# Editing a nanobody against a Roseococcus SPOR domain-containing protein

The target is a SPOR domain-containing protein from Roseococcus sp. SYP-B2431.

Target sequence: MHRIFLSAMLLLPAAGLAQAQTAVDCAGVLDIGNWSSELSRGYYTNRVDLRNLGQARISVTHSYRGAGAIISPPVVIAPGGFARRELARTQARQAAVALQSATTLTCTAQG

Starting nanobody, numbered sequentially rather than by an antibody scheme: QVQLQESGGGLVQAGGSLRLSCAASGTDPSPVIDGWYRQAPGKEREFVAAIFIDGRTKYADSVKGRFTISRDNAKNTVYLQMNSLKPEDTAVYYCAVSSRVRGSSVSKRYWGQGTQVTVSS

Structure prediction before any mutation:
Amino acid sequence: MHRIFLSAMLLLPAAGLAQAQTAVDCAGVLDIGNWSSELSRGYYTNRVDLRNLGQARISVTHSYRGAGAIISPPVVIAPGGFARRELARTQARQAAVALQSATTLTCTAQG
Amino acid sequence: QVQLQESGGGLVQAGGSLRLSCAASGTDPSPVIDGWYRQAPGKEREFVAAIFIDGRTKYADSVKGRFTISRDNAKNTVYLQMNSLKPEDTAVYYCAVSSRVRGSSVSKRYWGQGTQVTVSS
């Protein structure tokens, strides 16, 4: 009965089939800055710039708490690489401190 | 809040050396990255070098092997030793400190006023 779950061996990560991924502190590996809120076609486009100052490729996911949040796939940034992330489209300009307060970044290092 | 003061810029002949200093004052509860950026006339400000709170360093490819970033924690000062200077290194050099926003996964950057470096042929 429950031994069909002998496929529990399938729960073991296949080290040869997957990239190693390690949670890392975004603020400790990324240069995070240039928080902006710019008027575009009747709404404000809110962004942040990320530069990977670490040694590994970094996969970055963001979440924005508030109306107009943009849901995006993770971005992978190579060492020394750059990415600009759209956080939200809002009806009013957002101060940089508000964007910082509303944004969570999650980072994983990929081997 | 952090106040940053650069010094050590000036005019130097190609092949020469300069050492920039950045003294930090005020309260910075969560510094994570100190760095140097530069901006040449008509260009965007570009990354030069960084030193993390744990001592790791990172350099732009254009300066690797010629520039060295270091920090003296007792003096709360960050240095950029610039050797083998070239005319294309001419720019205003800005010190920056990235600090963790309290209770968050993000940071913000504080800037100094900049110091001019001019490298003549």

Nothing here is measured: every structure and outcome is a computed prediction.

## Trial 1: R100→K

The binder's R100, in CDR3, forms a salt bridge with D25 in a target loop. With lysine there, predicted affinity decreases, and the model finds no reliable binding pose. Lysine keeps the charge, so arginine's reach and broad hydrogen-bonding tip may matter too.

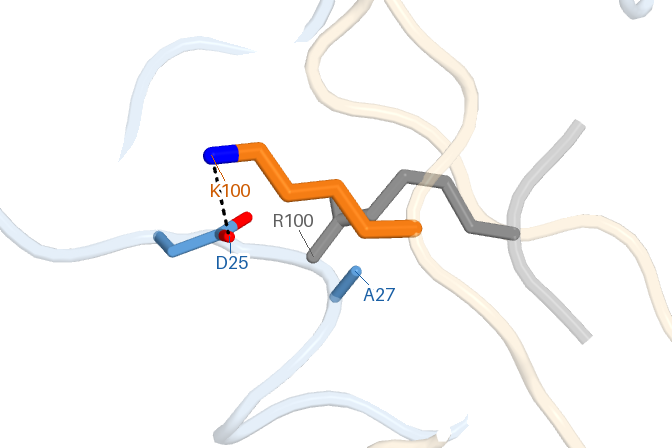
R100→K near target D25 and A27, with the old side chain gray, the new one orange and target residues blue. These views use one predicted model apiece and draw its polar contacts as dashes; the description keeps to bonds found in a majority of the models.

## Trial 2: V106→N

V106, also in CDR3, packs against the target's W35, Q100 and L105. The asparagine variant is predicted to bind worse. Its placement is uncertain, but a polar amide is probably a poor partner for tryptophan and leucine.

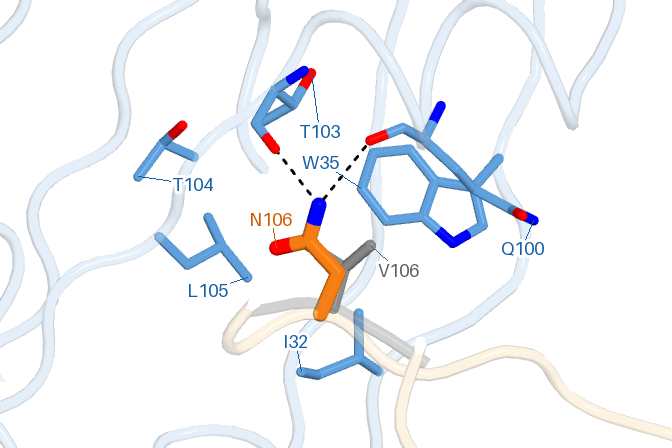
V106→N with target W35, Q100 and L105.

## Trial 3: S98→L

CDR3's S98 only grazes the target's D31. Leucine makes the nanobody less likely to bind, by the model. No dependable pose emerges; a larger, greasy side chain may be unwelcome beside that carboxylate.

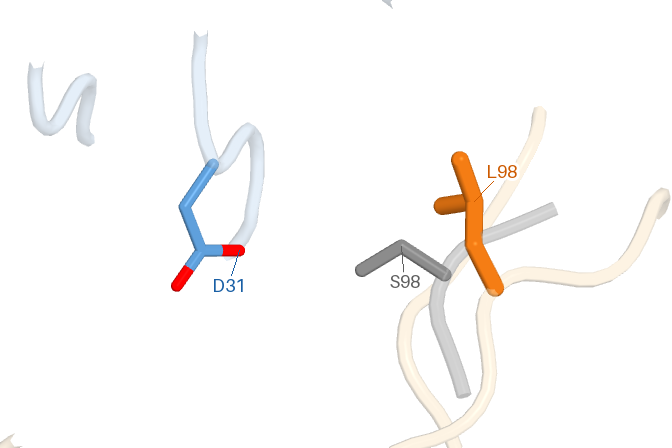
S98→L with target D31.

## Trial 4: V106→Y

This edit puts tyrosine in place of the valine resting on target W35, Q100 and L105. The modelled interaction gets weaker, with no clear docking arrangement. Taken with asparagine, this suggests the site prefers a compact, nonpolar side chain.

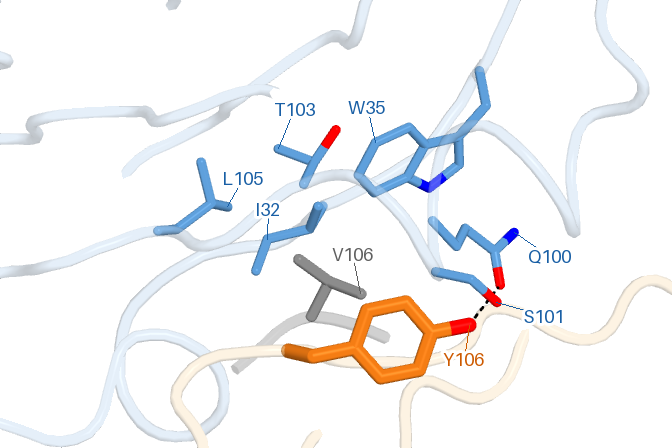
V106→Y with target I32, W35, Q100 and L105.

## Trial 5: F52→W and R109→Y

F52 in CDR2 lies against target G28, V29 and L53, while R109 in CDR3 forms a salt bridge with target D31. The pair is predicted to be damaging, and the pose becomes uncertain. Either the bigger ring or the lost charge could be responsible.

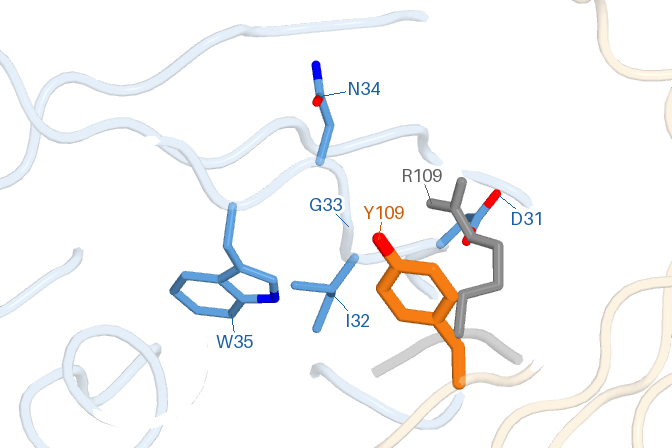
R109→Y with target D31, I32 and W35.

## Trial 6: S98→T

Threonine adds a methyl group to the serine that brushes target D31. Predicted affinity falls, and the model cannot place the binder reliably. So faint a contact doesn't explain this, though both replacements at 98 are larger than serine, so room may be limited.

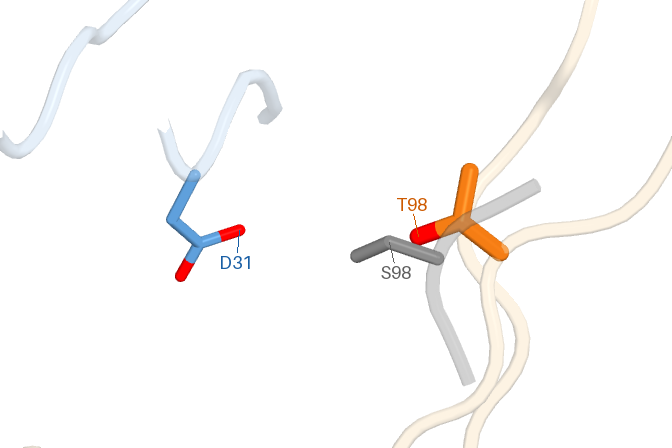
S98→T with target D31.

## Trial 7: R56→I and S107→H

R56 in CDR2 hydrogen-bonds to the backbone of target G28, and the backbone of CDR3's S107 hydrogen-bonds to target W35. This variant is predicted to bind worse and has no trustworthy pose. Isoleucine cannot make arginine's side-chain bond, and histidine adds bulk, but their effects can't be separated.

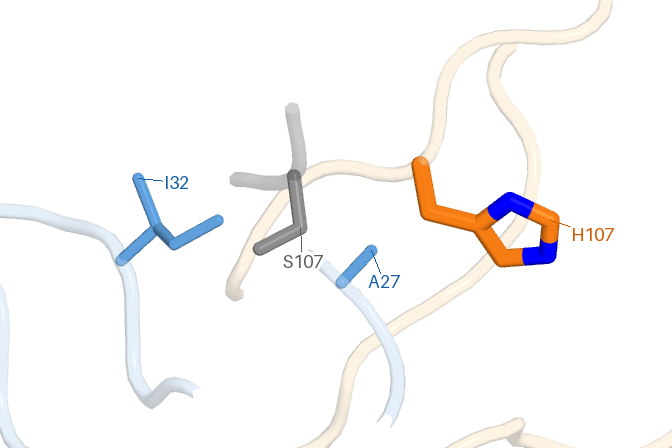
S107→H with target A27 and I32.

## Trial 8: F52→L and S107→G

Both edits shrink a side chain: F52 touches target G28, V29 and L53, and S107 bonds to target W35 through its backbone. The modelled interaction gets much stronger, and this becomes the best design so far, with both edits carried forward.

L52 touches only the target's L53, and G107 just brushes its A27. Elsewhere, the binder gains packing of V32 on target G28, Y37 on target D31 and A50 on target L53. Less bulk and a more flexible CDR3 may let the surfaces settle together, though neither edit can be credited alone.

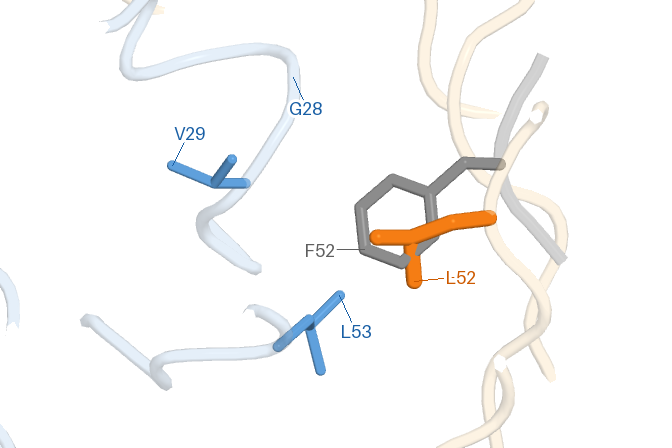
F52→L with target G28, V29 and L53.

## Trial 9: S105→I

The binder's S105, in CDR3, packs on the target's strand residue L105 and hydrogen-bonds to its backbone. With isoleucine, predicted affinity drops sharply and the pose is unresolved. The hydroxyl probably satisfies an exposed backbone group, which a hydrocarbon side chain cannot do.

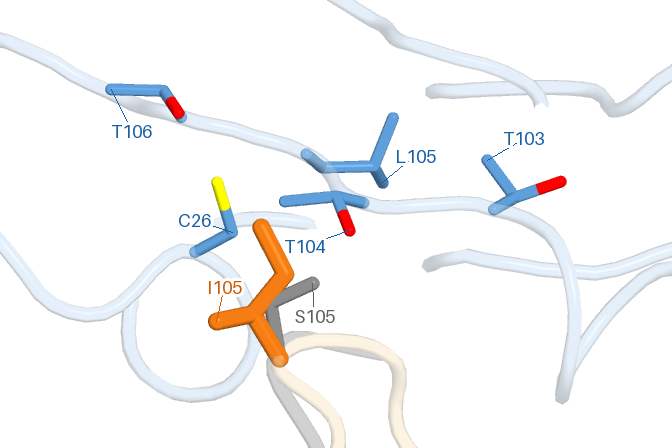
S105→I with target T103, T104 and L105.

## Trial 10: R100→L

In the best design so far, R100 both packs on target D25 and forms a salt bridge with it. Leucine leaves the binder far less likely to bind, by the model, with no convincing pose. As with lysine, the likely cost is losing arginine's pairing with the carboxylate.

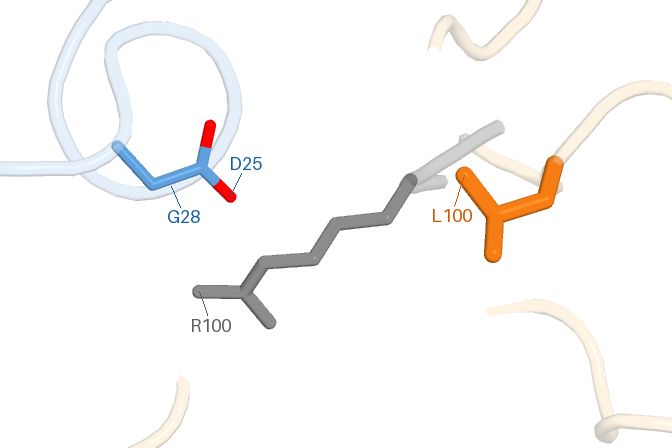
R100→L with target D25 and G28.

## Trial 11: I33→V and S105→G

I33 in CDR1 rests on target L53, and S105 holds the backbone of target L105. Trimming both is predicted to be very damaging. No reliable pose results. Losing the serine hydroxyl again fits trial 9, but the shorter side chain at 33 may contribute.

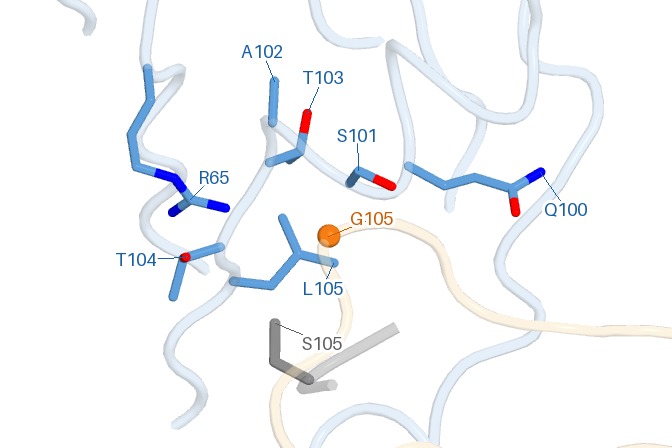
S105→G with target T103, T104 and L105.

## Trial 12: I33→R

Arginine replaces the CDR1 isoleucine whose contact is target L53. Predicted affinity increases greatly, so R33 joins L52 and G107 in the best design so far.

R33 still packs on L53 and adds hydrogen bonds to the backbone of target A27 and L30. The binder's R45 gains a backbone hydrogen bond to target N34, and S105 a backbone-to-backbone bond with target A27. Meanwhile, A50 and L52 leave target L53, and K58 loses a bond to the backbone of target G54. Arginine probably suits this spot because its stem preserves packing while its tip reaches backbone carbonyls.

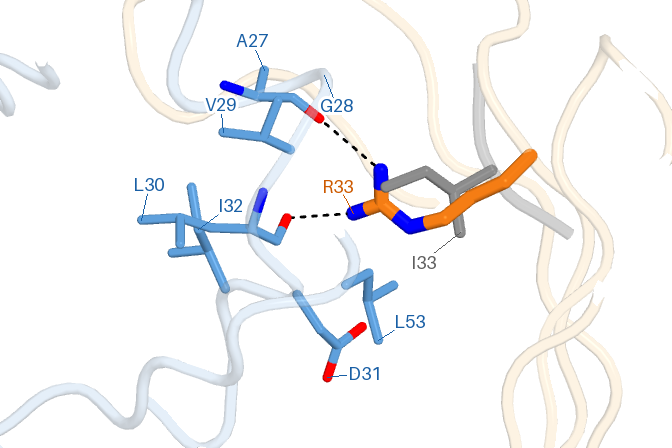
I33→R with target A27, L30, D31 and L53.

## Trial 13: R56→V and R100→E

R56 now packs on and hydrogen-bonds to target Q55, while R100 still pairs with target D25. The double variant is predicted to bind far worse, and its placement is uncertain. Glutamate would be expected to repel D25, but valine also gives up a hydrogen bond, so the cause may be shared.

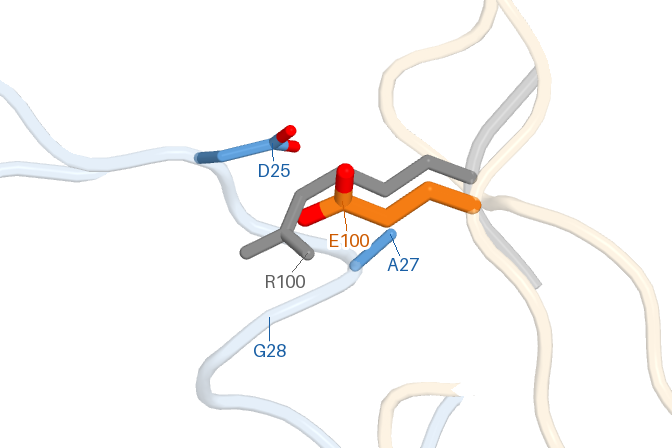
R100→E with target D25, A27 and G28.

## Trial 14: V106→L

V106 now sits against target I32, W35 and L105. With leucine, the modelled interaction gets weaker.

L106 keeps all three partners and adds target Q100, and R33 gains a salt bridge with target D31, so the contacts don't explain the decline. Valine's compact, branched shape may fit the patch or support the loop better than any of the three replacements.

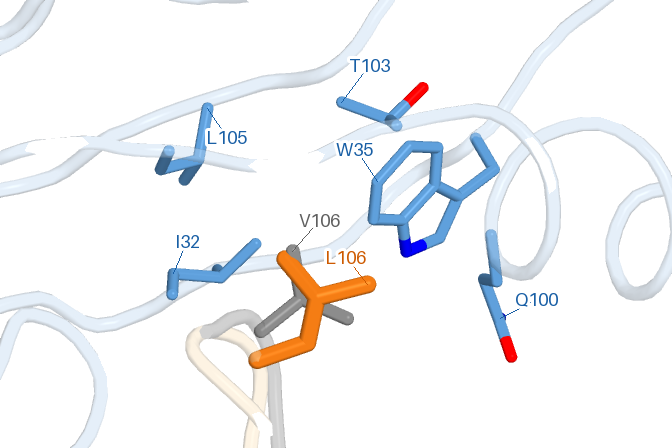
V106→L with target I32, W35, Q100 and L105.

## Trial 15: R33→N and G107→Y

R33 bonds to the backbone of target A27 and L30 and packs on L53, while G107 lightly touches A27. Changing both makes binding much less likely, by the model, and leaves no dependable pose. Asparagine may be too short, or tyrosine too bulky for the glycine's place.

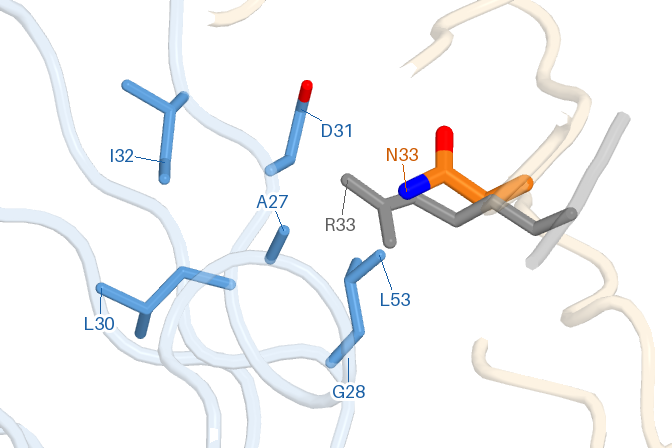
R33→N with target A27, L30 and L53.

## Trial 16: R109→Y

This time the arginine paired with target D31 is changed alone. Predicted affinity decreases steeply, and the model settles on no clear pose. Tyrosine cannot form a salt bridge, which suggests that this charge pair matters and that its loss may have contributed in trial 5.

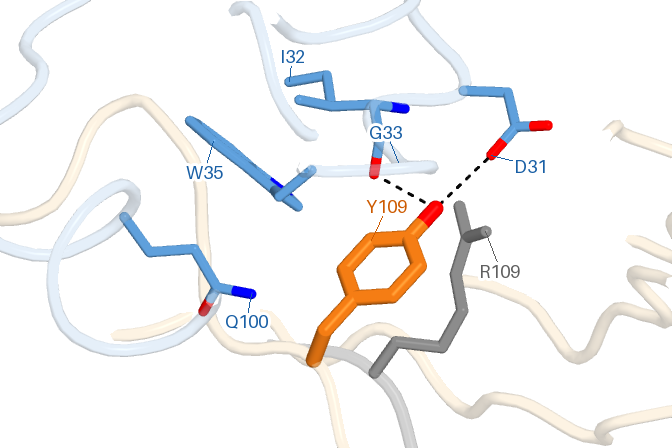
R109→Y with target D31, I32 and W35.

## Trial 17: K58→N

K58 in CDR2 packs against target L53. Asparagine is predicted to be tolerated, with about the same result, and the best design so far keeps lysine.

N58 still touches L53, and R109 gains a hydrogen bond to the backbone of target I32. This contact apparently needs neither lysine's charge nor its length.

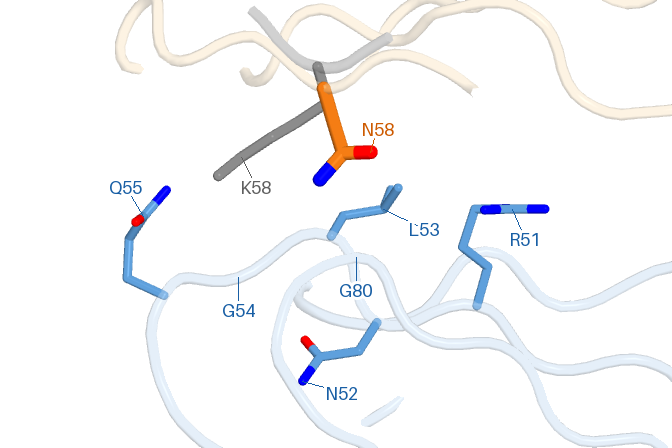
K58→N with target R51, L53 and Q55.

## Trial 18: R33→H

Histidine replaces the arginine that touches target L53 and bonds to the backbone of A27 and L30. Predicted affinity is essentially unchanged, and R33 stays.

H33 packs on target D31 and L53 and hydrogen-bonds to D31, while the binder's A50 and L52 return to L53. These contacts may offset the lost backbone bonds, suggesting that position 33 can combine packing and hydrogen bonding in more than one way.

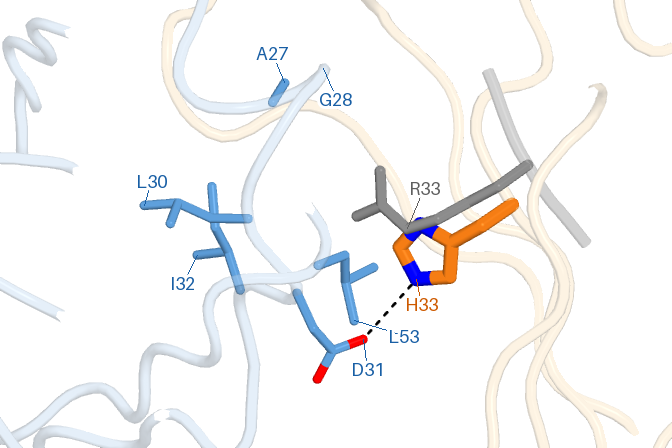
R33→H with target A27, L30, D31 and L53.

## The resulting design and what the target wants

The best design overall comes from trial 12 and carries I33→R, F52→L and S107→G. It is predicted to bind far better than the starting nanobody, and the model is confident in its interface.

Final sequence: QVQLQESGGGLVQAGGSLRLSCAASGTDPSPVRDGWYRQAPGKEREFVAAILIDGRTKYADSVKGRFTISRDNAKNTVYLQMNSLKPEDTAVYYCAVSSRVRGSSVGKRYWGQGTQVTVSS

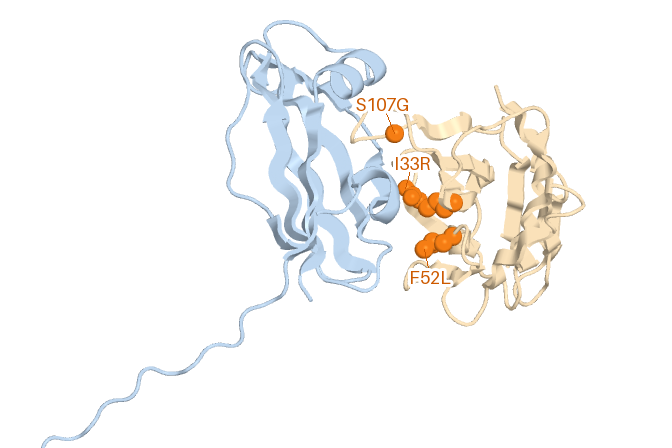
The whole final complex, with the target pale blue, the binder pale orange and side chains that differ from the start as orange spheres.

The predictions favor arginine at binder positions 100 and 109, facing the target's D25 and D31. At 33 they favor a residue that both packs on target L53 and makes hydrogen bonds, with arginine and histidine about equal. They also favor serine at 105 for the target's L105 backbone, and valine at 106 for the nonpolar patch of target I32, W35 and L105. Leucine at 52 and glycine at 107 are favored as a pair, while 58 accepts lysine or asparagine.

Several framework residues support the modelled interface but are never edited: Y37 on target D31, F47 on target R51 and L53, R45 on target N34, and E44, which pairs with target R84 but sits near the like charges of E38 and D49. R56 bonds to target Q55 and is only ever changed alongside another residue, so its own importance is uncertain.

The predictions argue against replacing R100, even with lysine, removing the charge at 109 or the hydroxyl at 105, and enlarging S98 or V106. Even a nonpolar substitution that adds contacts, such as leucine at 106, can lower predicted affinity.